# Substitutions in a minibinder against fibroblast growth factor

The target was a fibroblast growth factor from Percomorphaceae.

Target sequence: MSLDRSRQEPRTLTRLYCQNGGYHLRLSPDGTVSGGRQENDTYDILRLKAVSVGVVVIKGEVTERYLAMNQNGHLYGSQAVNDECYFLEKYEENHYNTYCSQKYNWYVALKRNGRPKAGPDTHQGQKAIFFLPRASGDM

Starting binder sequence: MSEEEKKRELLRLAEELLGAVSKLEIEGREEFEKKAGEHFREFEESGVDQIEEFVEDFEFAARKYLGDYNEEVREILERMKEVLRA

This is the structural model for those sequences.
């Protein structure tokens, strides 16, 4: 029964696998948000923290930057938590999660080429907005 | 159709759609042209793995900014979706 501890259960440490193109969401040291597919990538190791019911902050574990969306719907990595860092996390019928900016009501999304999709181009039903949390402790 | 043939046809249809839209006197024309132009340029430089997303994004921009009531625009959008299925 102690084997659960050997699996390393940091339930907030995850990679977010995008259904569209199969990239993991990543936060670079310079604040760039992108998608990556490399196995040894550490910028895609994220810590999700609930700050209220259904609302999360998403932090890059290595870069210590927070995922944010600005007023034009562009994703960036903020050095500190601000009001652009809050996302409504919703578990969808297809068993993926979506992350919707609390402030702007646009989705976090990656295009099929791994670049972020701007918020105004996002809508429900796109593959681009669906993310599967994957445990990063097995990496 | 090969995926390369699909890409060429979709770019041609997108140009045809932009041409049809350029003749319209409607509120959303300029915003559609700006967004559709961005999608067009990105797709032009992309591989064929972007085909489905391009059509989806182009159609969304049309619905958002132009509505769905111009017959010529609707017909061209349907032809683009038919290319996806070819």
């Amino acid at each position: 029964m102690s084997l659960d501890r050997s699996r390393q259960e940091p339930r907030t440490l995850t990679r977010l696998y995008c259904q569209n193109g199969g990239y993991h969401l990543r936060l670079s040291p310079d604040g760039t948000v992108s998608g990556g597919r490399q196995e040894n990538d550490t910028y895609d190791i994220l810590r999700l923290k609930a700050v209220s019911v259904g609302v999360v902050v998403i932090k890059g574990e290595v870069t210590e930057r927070y995922l944010a969306m600005n007023q034009n719907g562009h994703l960036y990595g903020s050095q500190a938590v601000n009001d652009e860092c809050y996302f409504l996390e919703k578990y969808e019928e297809n068993h993926y999660n979506t992350y919707c900016s609390q402030k702007y009501n646009w989705y976090v999304a990656l295009k099929r080429n791994g670049r972020p999709k701007a918020g105004p181009d996002t809508h429900q039903g796109q593959k681009a907005i669906f993310f599967l949390p994957r445990a990063s402790g097995d990496m | 159709m090969s995926e390369e043939e699909k890409k060429r046809e979709l770019l041609r249809l997108a140009e045809e759609l932009l041409g049809a839209v350029s003749k319209l006197e409607i509120e959303g024309r300029e915003e559609f042209e700006k967004k559709a132009g961005e999608h067009f340029r990105e797709f032009e430089e992309s591989g064929v793995d972007q085909i489905e997303e391009f059509v989806e994004d182009f159609e969304f921009a049309a619905r958002k900014y132009l509505g769905d009531y111009n017959e010529e625009v609707r017909e061209i959008l349907e032809r683009m979706k038919e290319v996806l299925r070819a």

None of these binders was made or assayed, and all structures and effects on binding are predictions.

1. Glu56Asp+Asp57Trp changed helix 3 of the binder, where Glu56 grazed target His123 and Gln126, and Asp57 formed a salt bridge with target Lys117. The pair was predicted to be very harmful relative to the parent (the best design so far, here the starting one). No reliable binding pose emerged, possibly because a bulky, neutral ring had replaced a charge partner of Lys117.

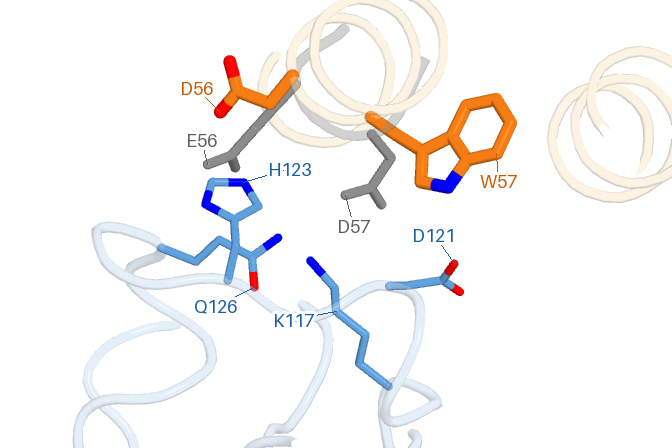
Glu56Asp+Asp57Trp laid onto the parent's pose, with old side chains in gray, new ones in orange, and target Lys117, Asp121, His123 and Gln126 in blue. In every panel, a dashed line is a polar contact in that particular model; the text follows the consensus of the predictions, so the two can differ.

2. Glu53Asp+Asp57Gly altered both binder residues that formed salt bridges with target Lys117. Glu53 also lay against target Lys111 and Arg112 and hydrogen-bonded to Asn20 and the Arg112 backbone. This variant was expected to reduce affinity sharply, and it could not be placed with confidence. Aspartate's shorter reach, the lost charge at 57 and glycine's tendency to loosen helices may all have contributed.

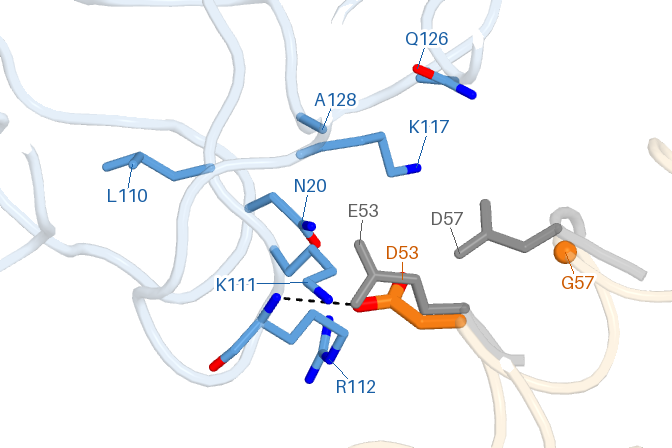
Glu53Asp+Asp57Gly near target Asn20, Lys111, Arg112 and Lys117.

3. Gln50Met replaced a binder loop residue that rested against target Arg112. It was predicted to be helpful and was carried forward. Met50 touched target Lys111, Arg112 and Asn113, although binder Asp49 lost its backbone hydrogen bond to Arg112 and Glu53 its packing there. The flexible, nonpolar methionine probably suited the hydrocarbon portions of this target loop.

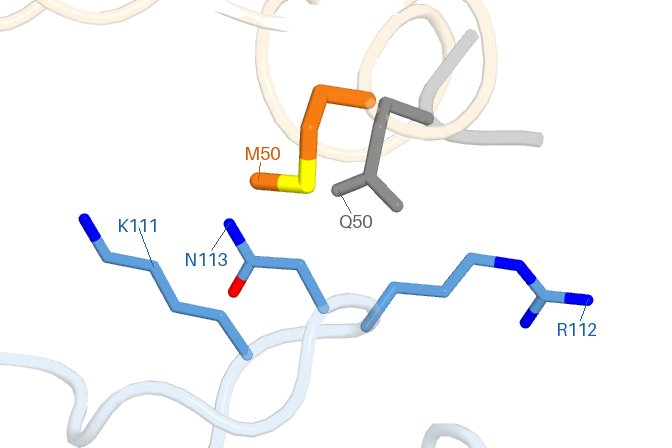
Gln50Met beside target Lys111, Arg112 and Asn113.

4. His39Phe+Ile51Lys+Glu71Pro spanned binder helices 2, 3 and 4. His39 only brushed target Asp121, and the other two had no stable target contact. Expected to enhance affinity, this variant became the parent. Phe39 packed against Asp121, while binder Lys35 stopped doing so but kept its salt bridge. Binder Val48 gained contact with target Asn113, and Asp49 and Glu53 recovered their lost contacts with Arg112. The phenyl ring may have improved the fit, but its effect could not be separated from those of Lys51 and Pro71, neither of which engaged the target.

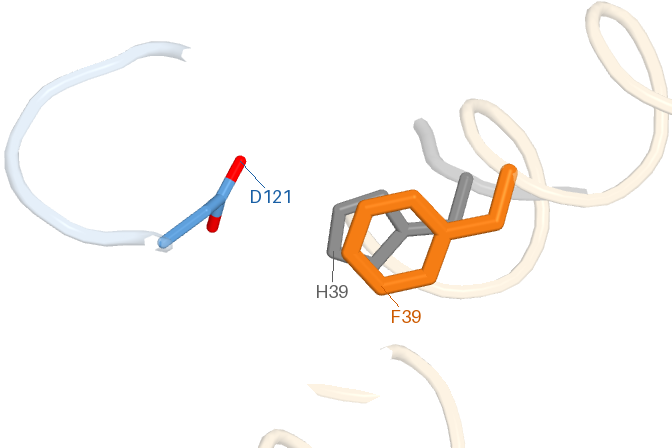
His39Phe next to target Asp121.

5. Ile26Val shortened a binder loop residue that made no lasting contact with the target. The prediction was that it would be very harmful. Val26 made no such contact either. Binder Glu42 gained a salt bridge to target Arg115, while Val48 and Glu53 lost their packing against target Asn113 and Arg112, respectively. These small shifts did not explain so large an effect.

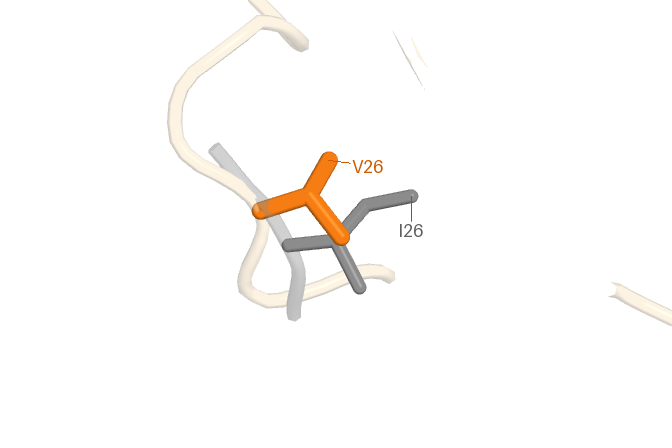
Ile26Val, with no target residue close enough to draw.

6. Glu53Arg reversed the charge of the helix 3 residue that contacted target Asn20, Lys111, Arg112 and Lys117. A large reduction in affinity was expected. No dependable pose was found, most likely because the basic target residues around this position repelled the arginine.

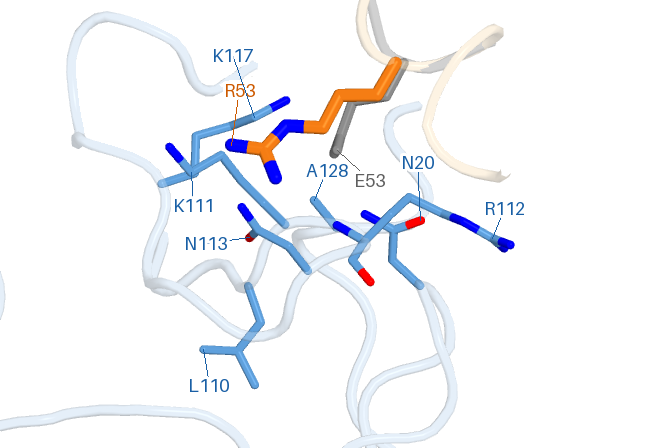
Glu53Arg overlaid on the parent's pose near target Asn20, Lys111, Arg112 and Lys117.

7. In Lys35Gln+Phe60Thr, the original helix 2 lysine formed a salt bridge with target Asp121, and the helix 3 phenylalanine lay against target Asp121 and His123. The combination was predicted to be highly harmful and left the binder's placement uncertain. Glutamine lacks the charge and threonine the broad ring, and either loss could have been responsible.

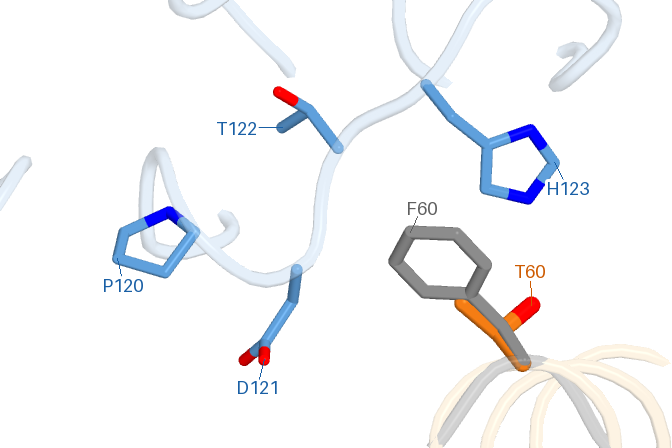
Phe60Thr overlaid on the parent's pose beside target Pro120, Asp121, Thr122 and His123.

8. Leu18Met+Glu33Leu+Phe58Met changed residues in binder helices 1, 2 and 3, none in steady contact with the target. Together they were expected to reduce affinity. The new side chains also stayed off the target, but binder Val48 and Glu53 lost their packing against target Asn113 and Arg112. This suggested an indirect effect through the binder's fold.

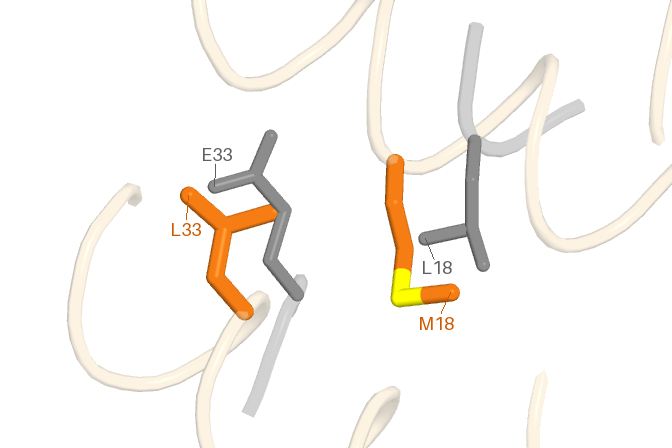
Leu18Met and Glu33Leu, with no target residue within drawing range.

9. Phe60Tyr added a hydroxyl to the binder ring that lay against target Asp121 and His123. It was predicted to be harmful. Tyr60 kept both contacts, but the packing of binder Val48 on target Asn113 and of Glu53 on Arg112 disappeared. Accommodating the hydroxyl may have subtly changed how the binder sat.

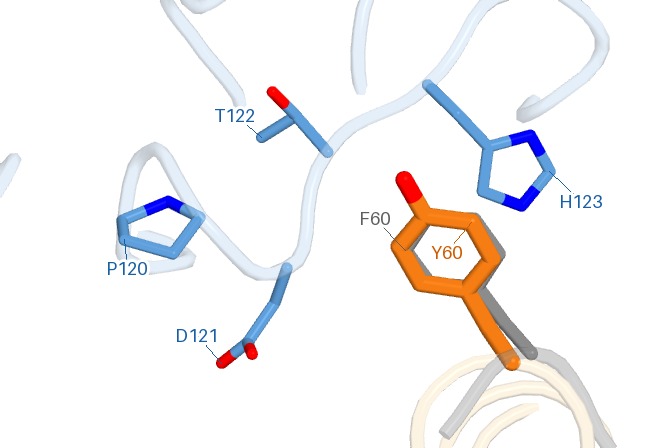
Phe60Tyr beside target Pro120, Asp121, Thr122 and His123.

10. Glu33Leu+Phe58Met repeated two substitutions from variant 8, at binder positions without stable target contacts, and retained Leu18. This pair was expected to enhance affinity, and the variant became the parent. The contacts were unchanged and offered no explanation, though better packing or helix stability within the binder was possible. Comparison with variant 8 pointed to Leu18Met as the harmful substitution there.

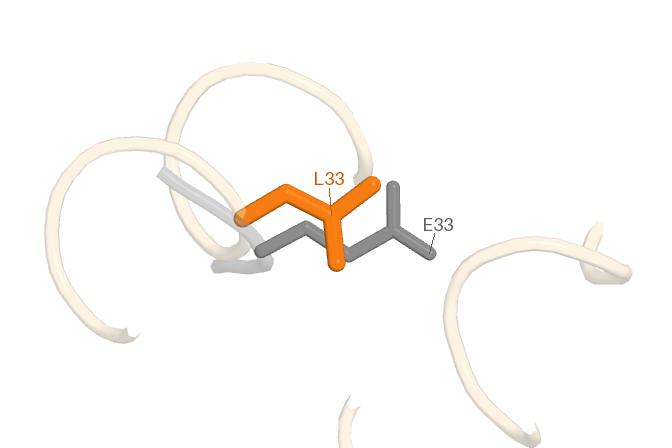
Glu33Leu, with no target residue near enough to show.

11. Phe39Tyr+Glu42His+Phe60Leu replaced both binder rings that touched target Asp121, one of which also met His123. It also replaced Glu42 of helix 2, which packed against target Lys111, formed a salt bridge with it and hydrogen-bonded to Asn113. The set was predicted to be very harmful, and no trustworthy pose resulted. Losing the charge at 42 or the ring at 60 could account for this, as could the added hydroxyl at 39.

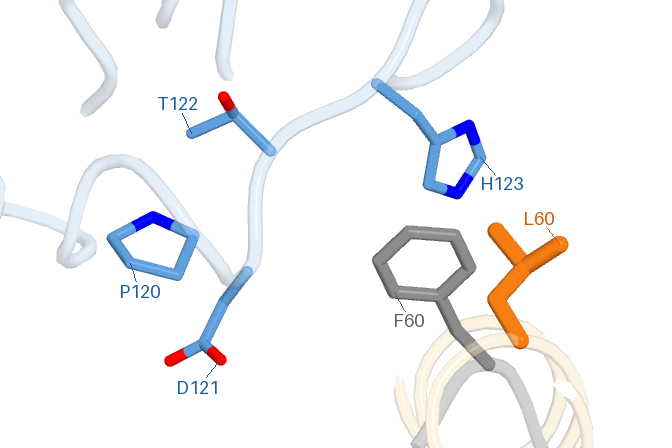
Phe60Leu laid onto the parent's pose near target Pro120, Asp121, Thr122 and His123.

12. Glu53Asp+Phe60Tyr shortened the binder acid that reached target Asn20, Lys111, Arg112 and Lys117, and modified the ring against target Asp121 and His123. Affinity was expected to be greatly reduced. Asp53 kept the hydrogen bonds and formed a salt bridge with Arg112, but lost Lys111 and Lys117. Tyr60 held its contacts, while binder Glu42 and Val48 lost theirs with target Asn113. Aspartate appeared too short to span the site, although Tyr60 had been unfavorable alone and probably shared the blame.

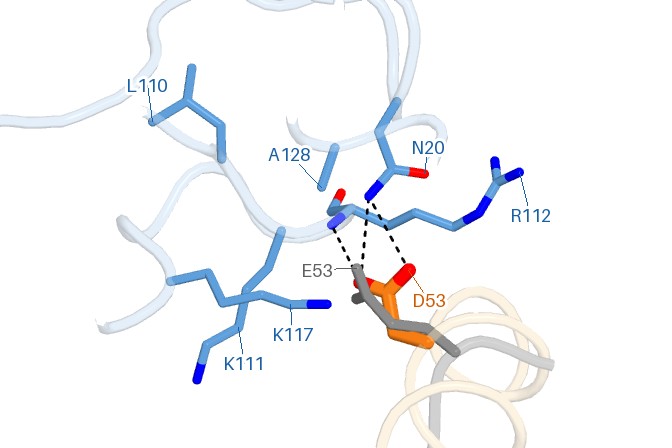
Glu53Asp among target Asn20, Lys111, Arg112 and Lys117.

13. Glu42Lys+Ser46Ala reversed the binder charge facing target Lys111 and Asn113, and changed a loop serine that had no persistent target contact. Predicted to be severely harmful, the variant had no well-defined pose. Repulsion between the new lysine and target Lys111 seemed the likeliest cause, though Ser46Ala was not tried separately.

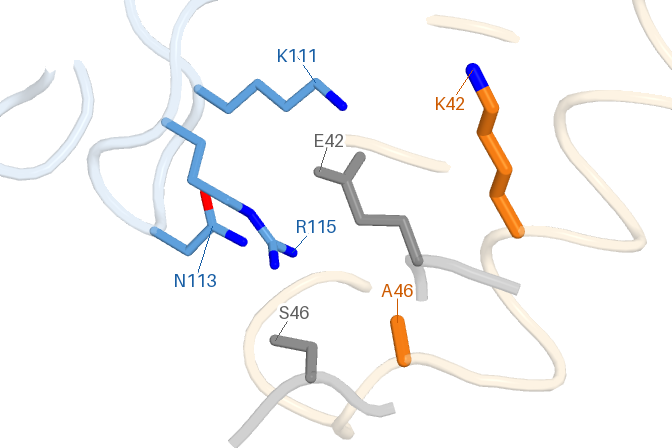
Glu42Lys+Ser46Ala near target Lys111, Asn113 and Arg115.

14. Glu42Trp+Glu53Asp+Asp57Met changed the binder acids that paired with target Lys111 (Glu42) and Lys117 (Glu53 and Asp57). These substitutions were expected to reduce affinity greatly. The binder could not be positioned reliably, plausibly because one shortened acid and two hydrophobic side chains were a poor match for the target's positive patch.

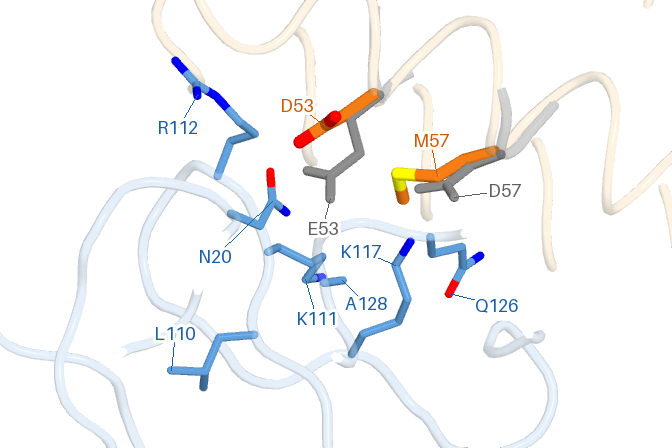
Glu53Asp and Asp57Met overlaid on the parent's pose near target Asn20, Lys111, Arg112 and Lys117.

15. Phe39Val+Glu53Asp+Phe60Trp altered both binder rings against target Asp121, along with the glutamate that linked target Asn20, Lys111, Arg112 and Lys117. The variant was predicted to be very harmful, and its pose shifted. Val39 lost steady contact, Asp53 held only Arg112, and Trp60 still met Asp121 and His123. Binder Glu52 gained a salt bridge to target Arg112 and Glu56 packed against target Gln126, but Glu42 lost its packing on Lys111, and both it and Val48 let go of Asn113. Shrinking one hydrophobic side chain while enlarging the other may have tilted the binder.

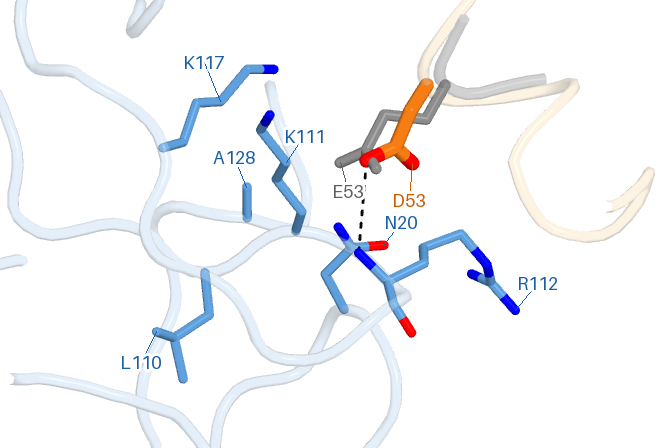
Glu53Asp with target Asn20, Lys111, Arg112 and Lys117.

16. Phe39Thr+Glu53Gln+Phe60Val put small branched residues in place of the binder rings on target Asp121 and neutralized the glutamate paired with target Lys117. A steep reduction in affinity was expected, and no credible pose was obtained. Glutamine has glutamate's length but cannot form a salt bridge, which probably compounded the loss of aromatic packing.

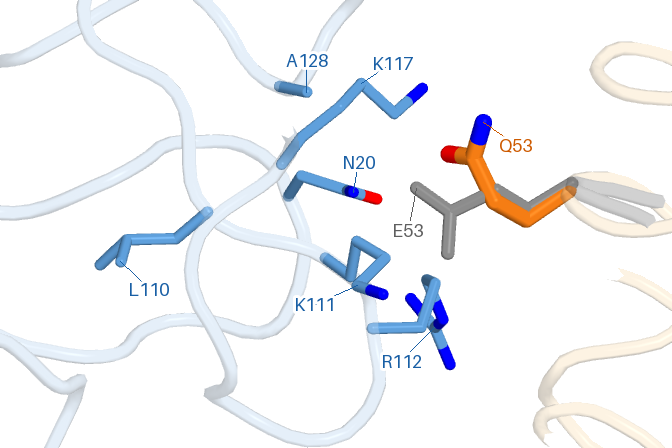
Glu53Gln laid onto the parent's pose near target Asn20, Lys111, Arg112 and Lys117.

The best design was variant 10, which carried Glu33Leu+His39Phe+Gln50Met+Ile51Lys+Phe58Met+Glu71Pro. It had a confidently modelled interface, and its substitutions together were expected to enhance affinity greatly over the starting design.

Final binder sequence: MSEEEKKRELLRLAEELLGAVSKLEIEGREEFLKKAGEFFREFEESGVDMKEEFVEDMEFAARKYLGDYNPEVREILERMKEVLRA

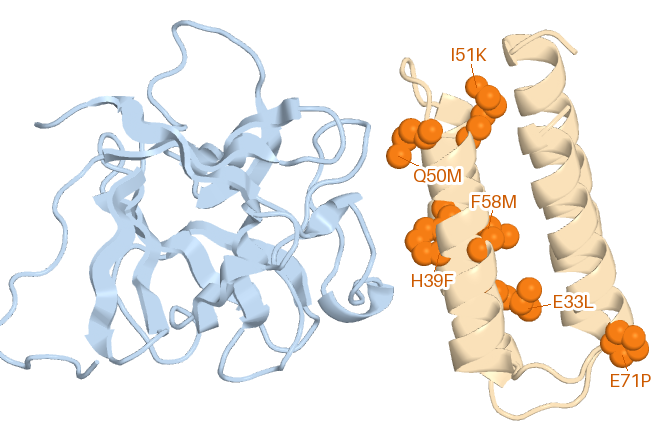
The final complex, with the target in pale blue, the binder in pale orange and side chains that differ from the start as orange spheres.

The predictions favored a binder that met the target's basic loop with acids: Glu42 at target Lys111 and Asn113, Asp57 at Lys117, and the full reach of Glu53 across Asn20, Lys111, Arg112 and Lys117. Around target Asp121 and His123 they favored phenylalanine at binder positions 39 and 60, accompanied by a salt bridge from Lys35 to Asp121 and a hydrogen bond from Lys64 to the target's Pro120 backbone. In the binder loop, nonpolar Met50 was preferred to glutamine. It ended up packed against target Asn113 alongside Val48, while the Asp49 backbone bonded to Arg112.

The predictions disfavored variants that reversed, removed or shortened those acids, or that replaced either phenylalanine, although only Glu53Arg and Phe60Tyr were examined alone. They also favored keeping binder Leu18 and Ile26, where even conservative substitutions away from the interface were predicted to be harmful.